Mutating a minibinder against shikimate kinase

The target is shikimate kinase from Chloroflexota: MNNNVYITGFSGSGKSTSGKELAQLLERDFVDMDSEIEKLQNESIPSIFTNHGEPFFRSIETGLLDSISRKTDQIVSTGGGVPTIPENVRIMRCTGKIVCLIASVETLSQRISHHSATDGEKADRPMIVSDNQTERIRDLLEIRRESYEQADVLVDTENKSPRMIANEISKVLEL

The starting binder has 77 residues: SEELSDKEKEDLIKLFKQLYKAGKEGDEDVMEQLKIFIDEDGNLPLGSDNFPEKLENGELTDEDFKEMRDFFREVFV

Predicted starting complex, target first:
Amino acid sequence: MNNNVYITGFSGSGKSTSGKELAQLLERDFVDMDSEIEKLQNESIPSIFTNHGEPFFRSIETGLLDSISRKTDQIVSTGGGVPTIPENVRIMRCTGKIVCLIASVETLSQRISHHSATDGEKADRPMIVSDNQTERIRDLLEIRRESYEQADVLVDTENKSPRMIANEISKVLEL
Amino acid sequence: SEELSDKEKEDLIKLFKQLYKAGKEGDEDVMEQLKIFIDEDGNLPLGSDNFPEKLENGELTDEDFKEMRDFFREVFV
Repeated sequence: MNNNVYITGFSGSGKSTSGKELAQLLERDFVDMDSEIEKLQNESIPSIFTNHGEPFFRSIETGLLDSISRKTDQIVSTGGGVPTIPENVRIMRCTGKIVCLIASVETLSQRISHHSATDGEKADRPMIVSDNQTERIRDLLEIRRESYEQADVLVDTENKSPRMIANEISKVLEL
Repeated sequence: SEELSDKEKEDLIKLFKQLYKAGKEGDEDVMEQLKIFIDEDGNLPLGSDNFPEKLENGELTDEDFKEMRDFFREVFV
């Protein structure tokens, strides 16, 4: 069919970094949907929400996904909310494979806060920010669990480099 | 360097003022995903002490802005 690969998963799961590696490995085009939305709207996503509201953002998100889906051999990093909309799942299934990246709540929290990127510098945020953020992420993952489990494949990213994840996706999808 | 631009900060301030207003007013149409995080007083679980006051007075730190961005991305994007 169109042989697109749609990468889903929670914020911090590594969708864009692994997607870029996969696109390089397969010599295919890469699209980051969030970046593309900002480019097309000439506006930040927070500004889109402020000026137009969430329903408008979701409609633009689905419109972009539909546009991308008509192309072939695309590697697509989707926003975390993309698979929560049934029409988006239908579009992705009709035009390619859905790969959901997963990690532990603790790992997602760490990646979002950029804890390891500070190279052991002691920003005193892990205790307070980790508790509230970790609980928030846990609650959101439970709410979204069924949506993410609609993927064709779930790939565990725990303790794996973006290149290792890209190789695993390529192997599992036989690409 | 690595920091949010002035424009990004302005966008987050406007957004979060709207989120706090919706939380305080119990606006059911605006933010379905937000409702699970709003406490009994209409406050969001983010920021240091007096975050709503700092938001209103324009006294937010760079760390506050990073937390606001992270919260928004987790919940809405």

Every structure and every change in binding here is predicted rather than measured.

1. We begin with two loop mutations in the binder, M to F at position 31 and Q to R at position 33. With both in place, binding is expected to increase over the starting design. F31 rests against the target's F49, as the methionine did. Where Q33 only grazed the target's E54, R58 and R144, R33 forms a salt bridge with E54, though it also sits near those like-charged arginines. The aromatic pairing or the salt bridge could explain the gain, and we cannot separate them. This variant becomes the current lead.

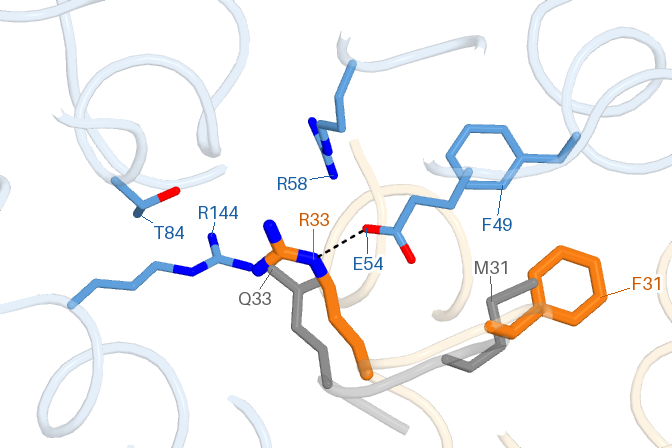
M to F at position 31 and Q to R at position 33 near target F49, E54, R58 and R144, with old side chains gray, new ones orange and target residues blue. In every panel, a dashed line is a polar contact in that particular model; the description keeps to bonds found in a majority of the models.

2. Next is D to Y at position 11, in the binder's first helix. This variant is predicted to engage the target far less strongly than the current lead. The aspartate's hydrogen bond to target S44 disappears, and the tyrosine instead lies against S47, with a backbone hydrogen bond to T50. Next door, binder L12 loses touch with target P46. A small polar side chain probably fits this spot better than a bulky ring, so D11 stays.

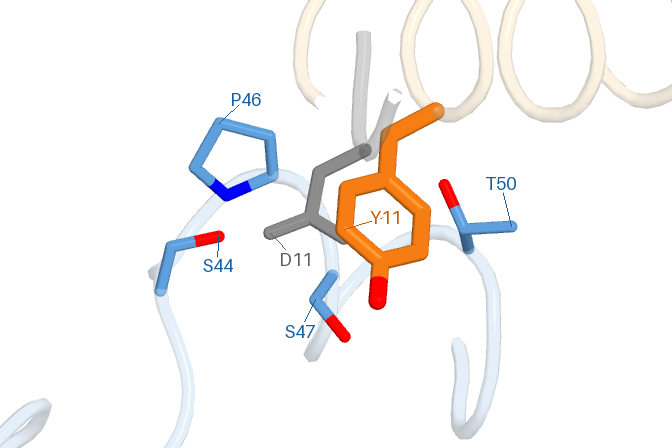
D to Y at position 11, with target S44, P46, S47 and T50.

3. Now we pair L to M at position 15, in the first helix, with V to K at position 30, in a loop. The prediction is weakened binding relative to the current lead. M15 keeps the leucine's contact with target P46, and K30 hydrogen-bonds to the backbone of target T50, where the valine made little contact. But the binder shifts, and its E74 lets go of target Q133 and I137. That may outweigh the new bond, though we cannot tell which mutation is responsible. Neither is kept.

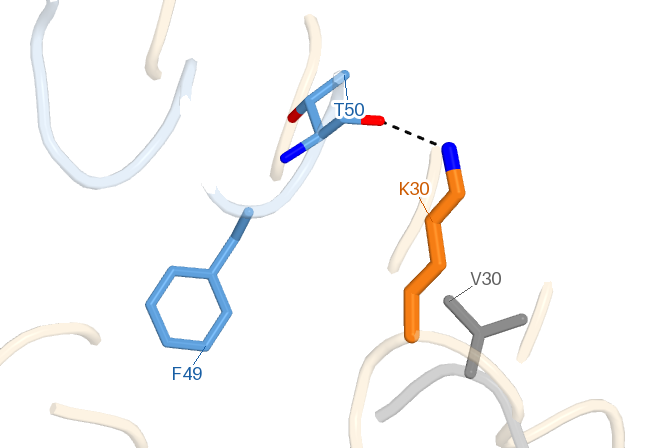
V to K at position 30, with the old binder laid onto the new pose beside target F49 and T50.

4. F to L at position 72, in the binder's third helix, appears to impair modelled binding severely. The phenylalanine spans a hydrophobic patch formed by target I45, P46 and F49, while the leucine reaches only P46. Being hydrophobic seems insufficient here, and the broad ring is probably needed to cover the patch. The current lead stands.

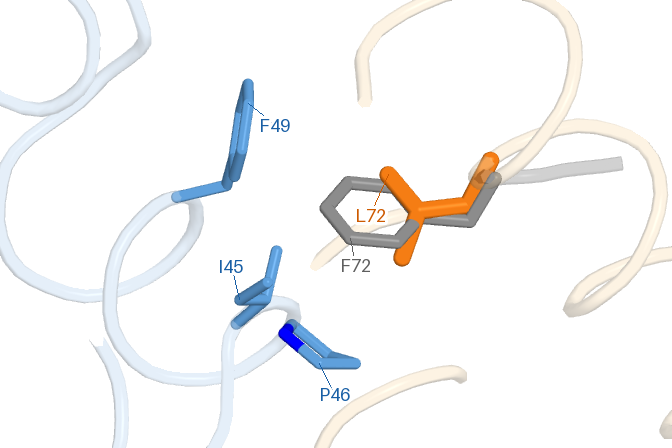
F to L at position 72, with target I45, P46 and F49.

5. The variant with V to W at position 77, the binder's last residue, is dropped, because it is predicted to bind far worse. The valine touches target I45 and makes a backbone-to-backbone hydrogen bond with G81. Tryptophan keeps both, adds a backbone bond to G80, and both presses against and hydrogen-bonds to D34. These contacts do not explain the loss, although so large a ring may be hard to accommodate here.

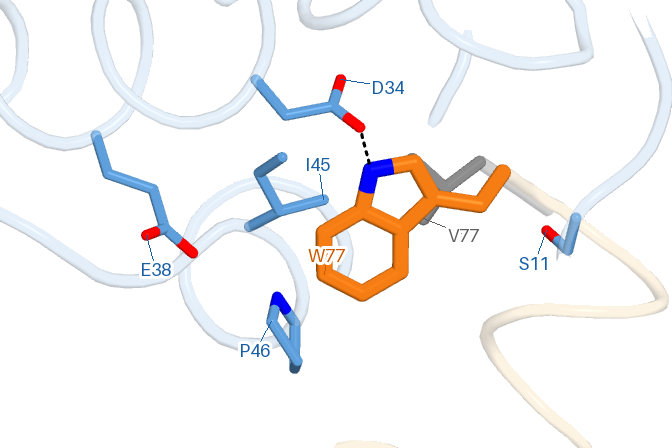
V to W at position 77, with target S11, D34, E38, I45 and P46.

6. With Y in place of F at position 72, binding is expected to fall sharply below that of the current lead. The tyrosine still meets target I45 and P46 but no longer F49, and binder V77 also comes away from I45. The only chemical difference is a hydroxyl, which suggests that this patch has little tolerance for extra length or polarity. We keep the phenylalanine.

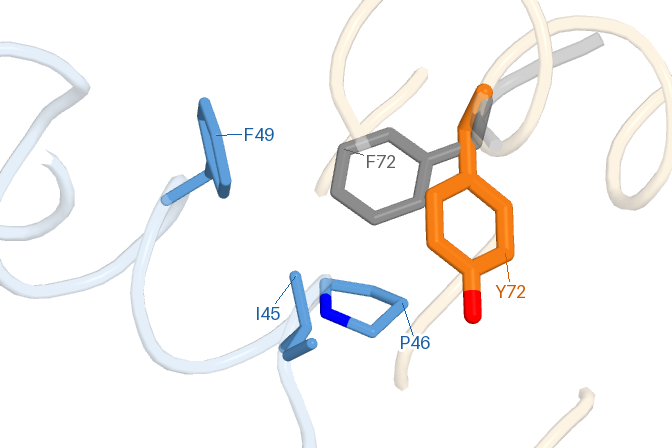
F to Y at position 72, with target I45, P46 and F49.

7. Back in the first helix, we take L to P at position 12 together with L to H at position 15. This variant is computed to engage the target far more weakly than the current lead. Both leucines normally lie against target P46, but the variant cannot be placed reliably, so we have no new contacts to read. Proline tends to break helices and histidine is more polar than leucine, so either could be responsible. Both leucines remain.

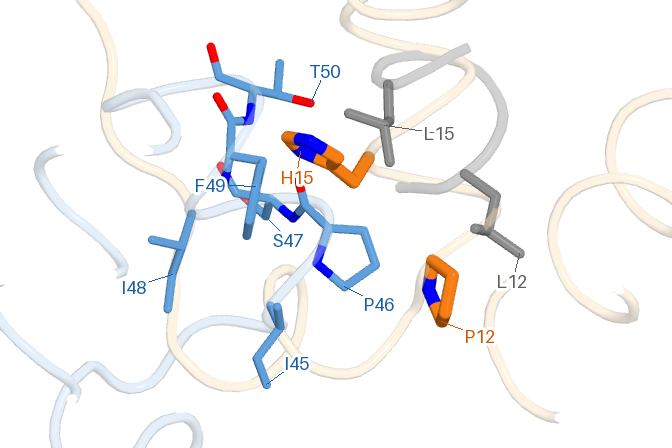
L to P at position 12 and L to H at position 15, with the variant laid onto the earlier design's pose near target P46, F49 and T50.

8. Here the mutations are F to N at position 72 and V to S at position 77. Predicted binding is greatly weakened. N72 retains only P46 from the target's hydrophobic patch. S77 hydrogen-bonds to target D34, touches I45 and F57, and makes backbone bonds to R58 and G81. Meanwhile the binder moves, and its R33 loses the salt bridge to target E54. Poor coverage of the patch would fit the other variants at position 72, but the serine may contribute too. We carry neither forward.

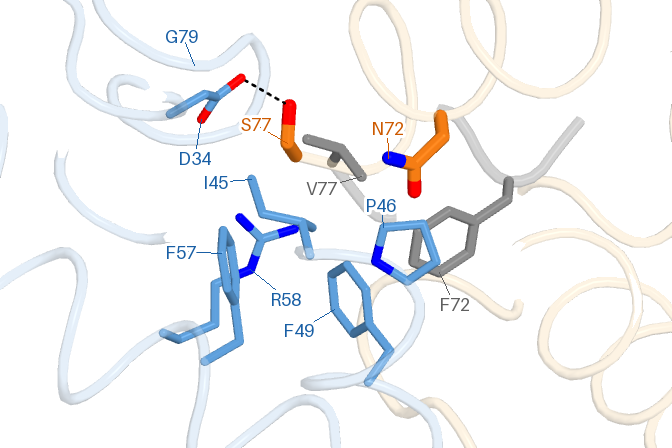
F to N at position 72 and V to S at position 77, with target D34, I45, P46, F49, F57 and R58.

9. F to R at position 72 appears, in the prediction, to impair binding greatly. No dependable placement emerges, so we cannot say where the arginine goes. A flexible, charged side chain is presumably a poor substitute for a ring lying across target I45, P46 and F49. The current lead is unchanged.

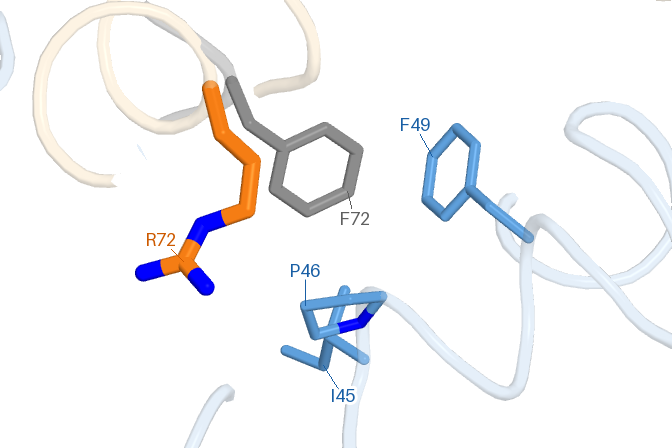
F to R at position 72, with the variant laid onto the earlier design's pose beside target I45, P46 and F49.

10. The variant with E to D at position 63, in the third helix, brings no real gain or loss in predicted binding. Neither side chain makes a lasting contact with the target. Shortening it while keeping the charge probably leaves the interface much as it was, and we stay with E63.

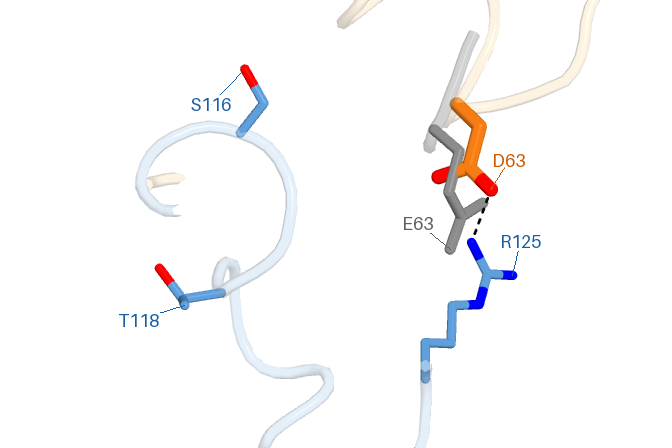
E to D at position 63, with target S116, T118 and R125.

11. When we change D to Y at position 49, in a binder loop, binding is expected to stay about level with the current lead. Neither residue holds on to the target, which is likely why such a large change in size and charge matters so little. Binder Q18 loses a hydrogen bond to the backbone of target T50, at no evident cost. The mutation is not kept.

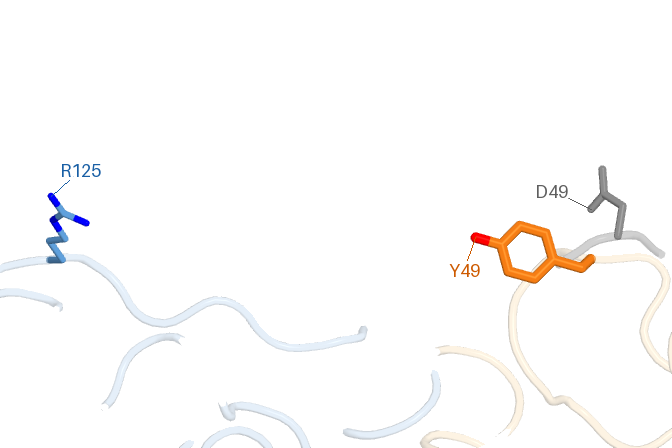
D to Y at position 49, with target R125.

12. The variant with R to G at position 69 is predicted to engage the target less strongly than the current lead. The arginine only brushes target H115, and glycine makes no stable contact, so little is lost directly. Position 69 is in the third helix, however, and glycine may loosen the structure that presents binder F72. R69 stays.

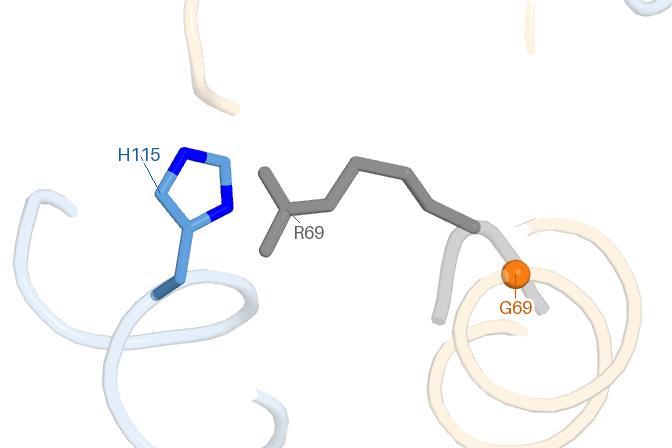
R to G at position 69, with target H115.

13. For E to S at position 32, in a binder loop, the prediction is improved binding. The glutamate was just within reach of target E54, and the serine has no consistent contact. The binder settles into a new position, where its I36 meets target R136 and L140 and its R33 is no longer close to target R58 and R144. Relief of like-charge repulsion may help, although binder D29 now approaches target E54. This becomes the current lead.

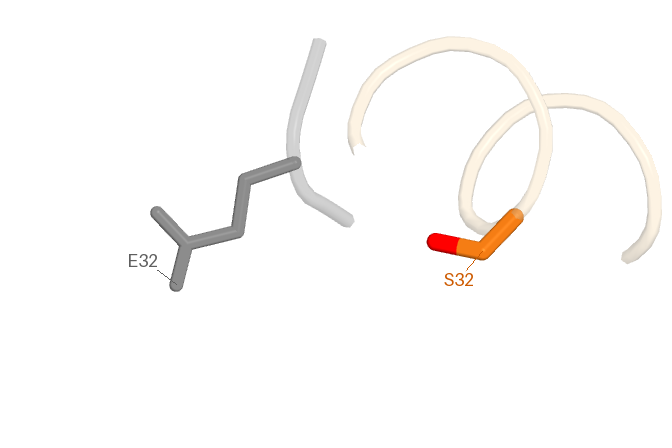
E to S at position 32, with the old binder laid onto the new pose and no target residue close enough to draw.

14. V to A at position 77 appears to impair computed binding. In the current lead, the valine sits against target F57 and its backbone hydrogen-bonds to R58. Alanine keeps the bond but loses F57. Taken with the tryptophan result, this suggests that the site prefers a medium-sized hydrophobic side chain, and we retain valine.

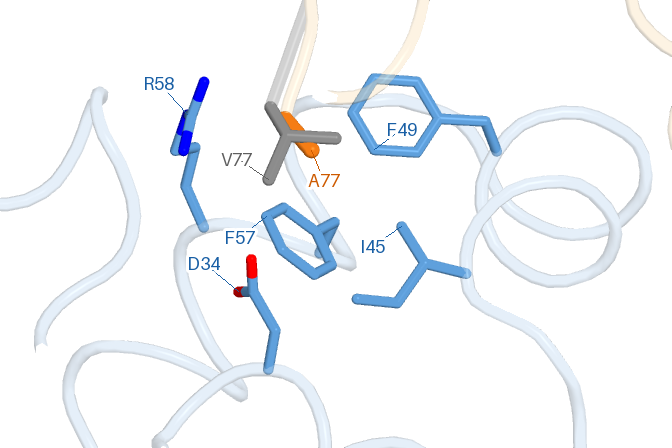
V to A at position 77, with target D34, I45, F49, F57 and R58.

15. The variant with K to M at position 66, in the third helix, is set aside, as it is predicted to bind worse. The lysine lies against target H114, whereas the methionine meets R125. The binder shifts, its I36 leaves target R136 and L140, and its R33 moves back toward target R58. The cost may come from undoing part of the arrangement that arrived with S32.

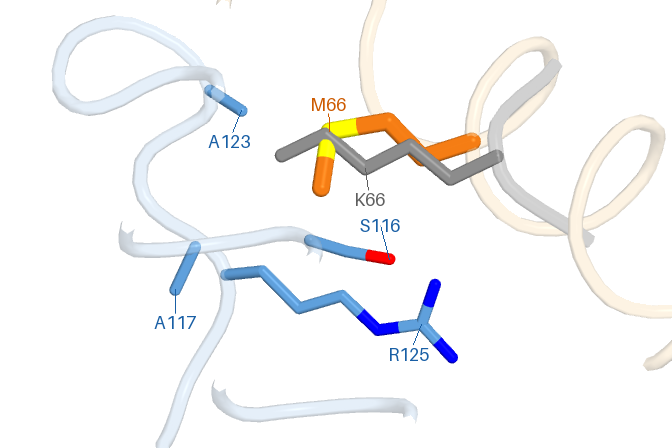
K to M at position 66, with the old binder laid onto the new pose near target S116, A117, A123 and R125.

16. Once we change R to N at position 33, binding is expected to increase over the current lead. The salt bridge with target E54 goes, and the asparagine rests against target L140. Binder S32 now hydrogen-bonds to E54, including through the backbone, and binder F31 regains target F49. So the salt bridge is dispensable, and a short neutral side chain may let this loop seat better. This variant is the new current lead.

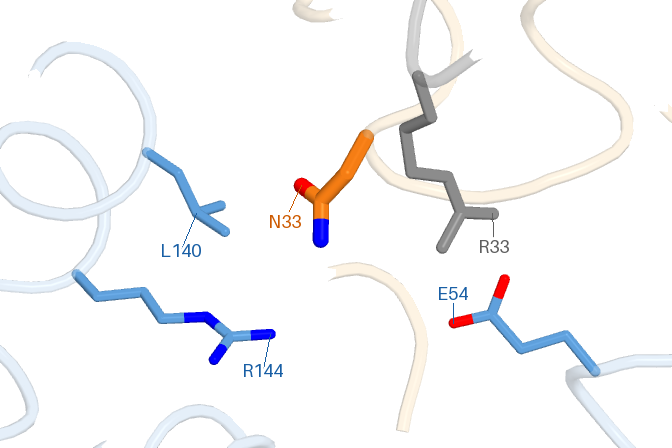
R to N at position 33, with target E54, L140 and R144.

17. The variant with F to Q at position 37, in a binder loop, is modelled to engage the target far less strongly than the current lead. The ring covers target R136, I137 and L140, while glutamine keeps only R136. The binder also shifts, losing the contacts of its P45 with target Q133 and its K66 with target H114. A polar amide probably cannot replace the ring on this largely hydrophobic surface, so F37 stays.

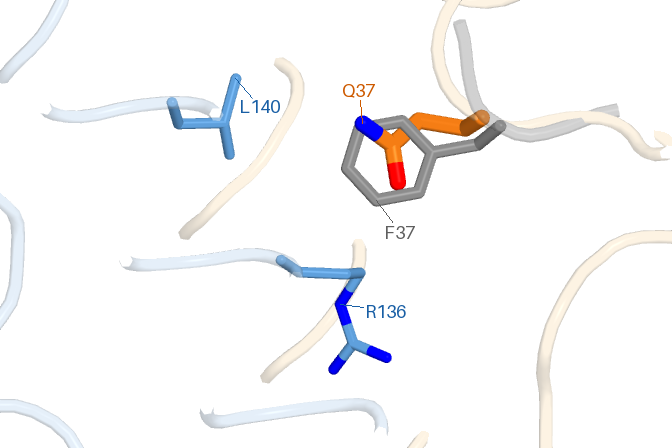
F to Q at position 37, with the old binder laid onto the new pose beside target R136 and L140.

The best design overall is variant 16, which differs from the start by M to F at position 31, E to S at position 32 and Q to N at position 33. It is predicted to bind far better than the starting design, with a confidently modelled interface.

Its sequence is: SEELSDKEKEDLIKLFKQLYKAGKEGDEDVFSNLKIFIDEDGNLPLGSDNFPEKLENGELTDEDFKEMRDFFREVFV

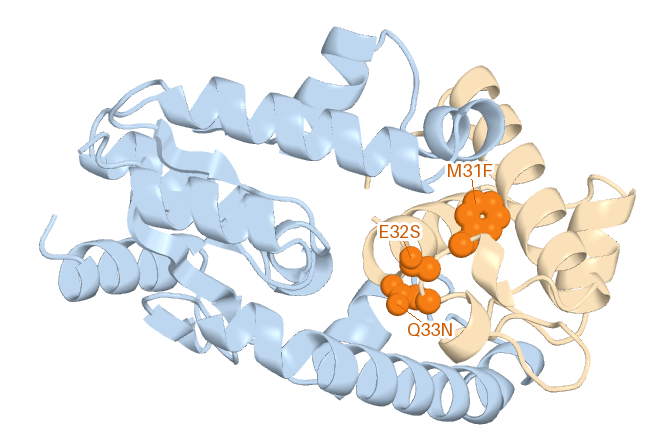
The whole final complex, with the target pale blue, the binder pale orange and the side chains that differ from the start as orange spheres.

So what does this target want from a binder? The predictions favor phenylalanine on two hydrophobic surfaces: binder F72 across target I45, P46 and F49, and binder F37 across target R136, I137 and L140. Even leucine and tyrosine fare much worse at position 72. At the binder's tail, they favor a medium-sized hydrophobic residue, with V77 against target I45 and F57 and its backbone bonded to R58 and G81.

In the first helix, the predictions favor D11 for its hydrogen bond to target S44. Binder L12 and L15 cover target P46, though they are only tested in paired mutations. In the loop, small neutral polar residues do best, with binder S32 bonding to target E54 and binder N33 against target L140, while binder F31 meets target F49. In the third helix, K66 is preferred to methionine beside target H114.

The predictions argue against excess bulk at binder positions 11 and 77, polar replacements for F37 or F72, glycine at position 69, and probably charged residues at positions 32 and 33. The mutations tried at positions 49 and 63, which make no lasting contact, change little.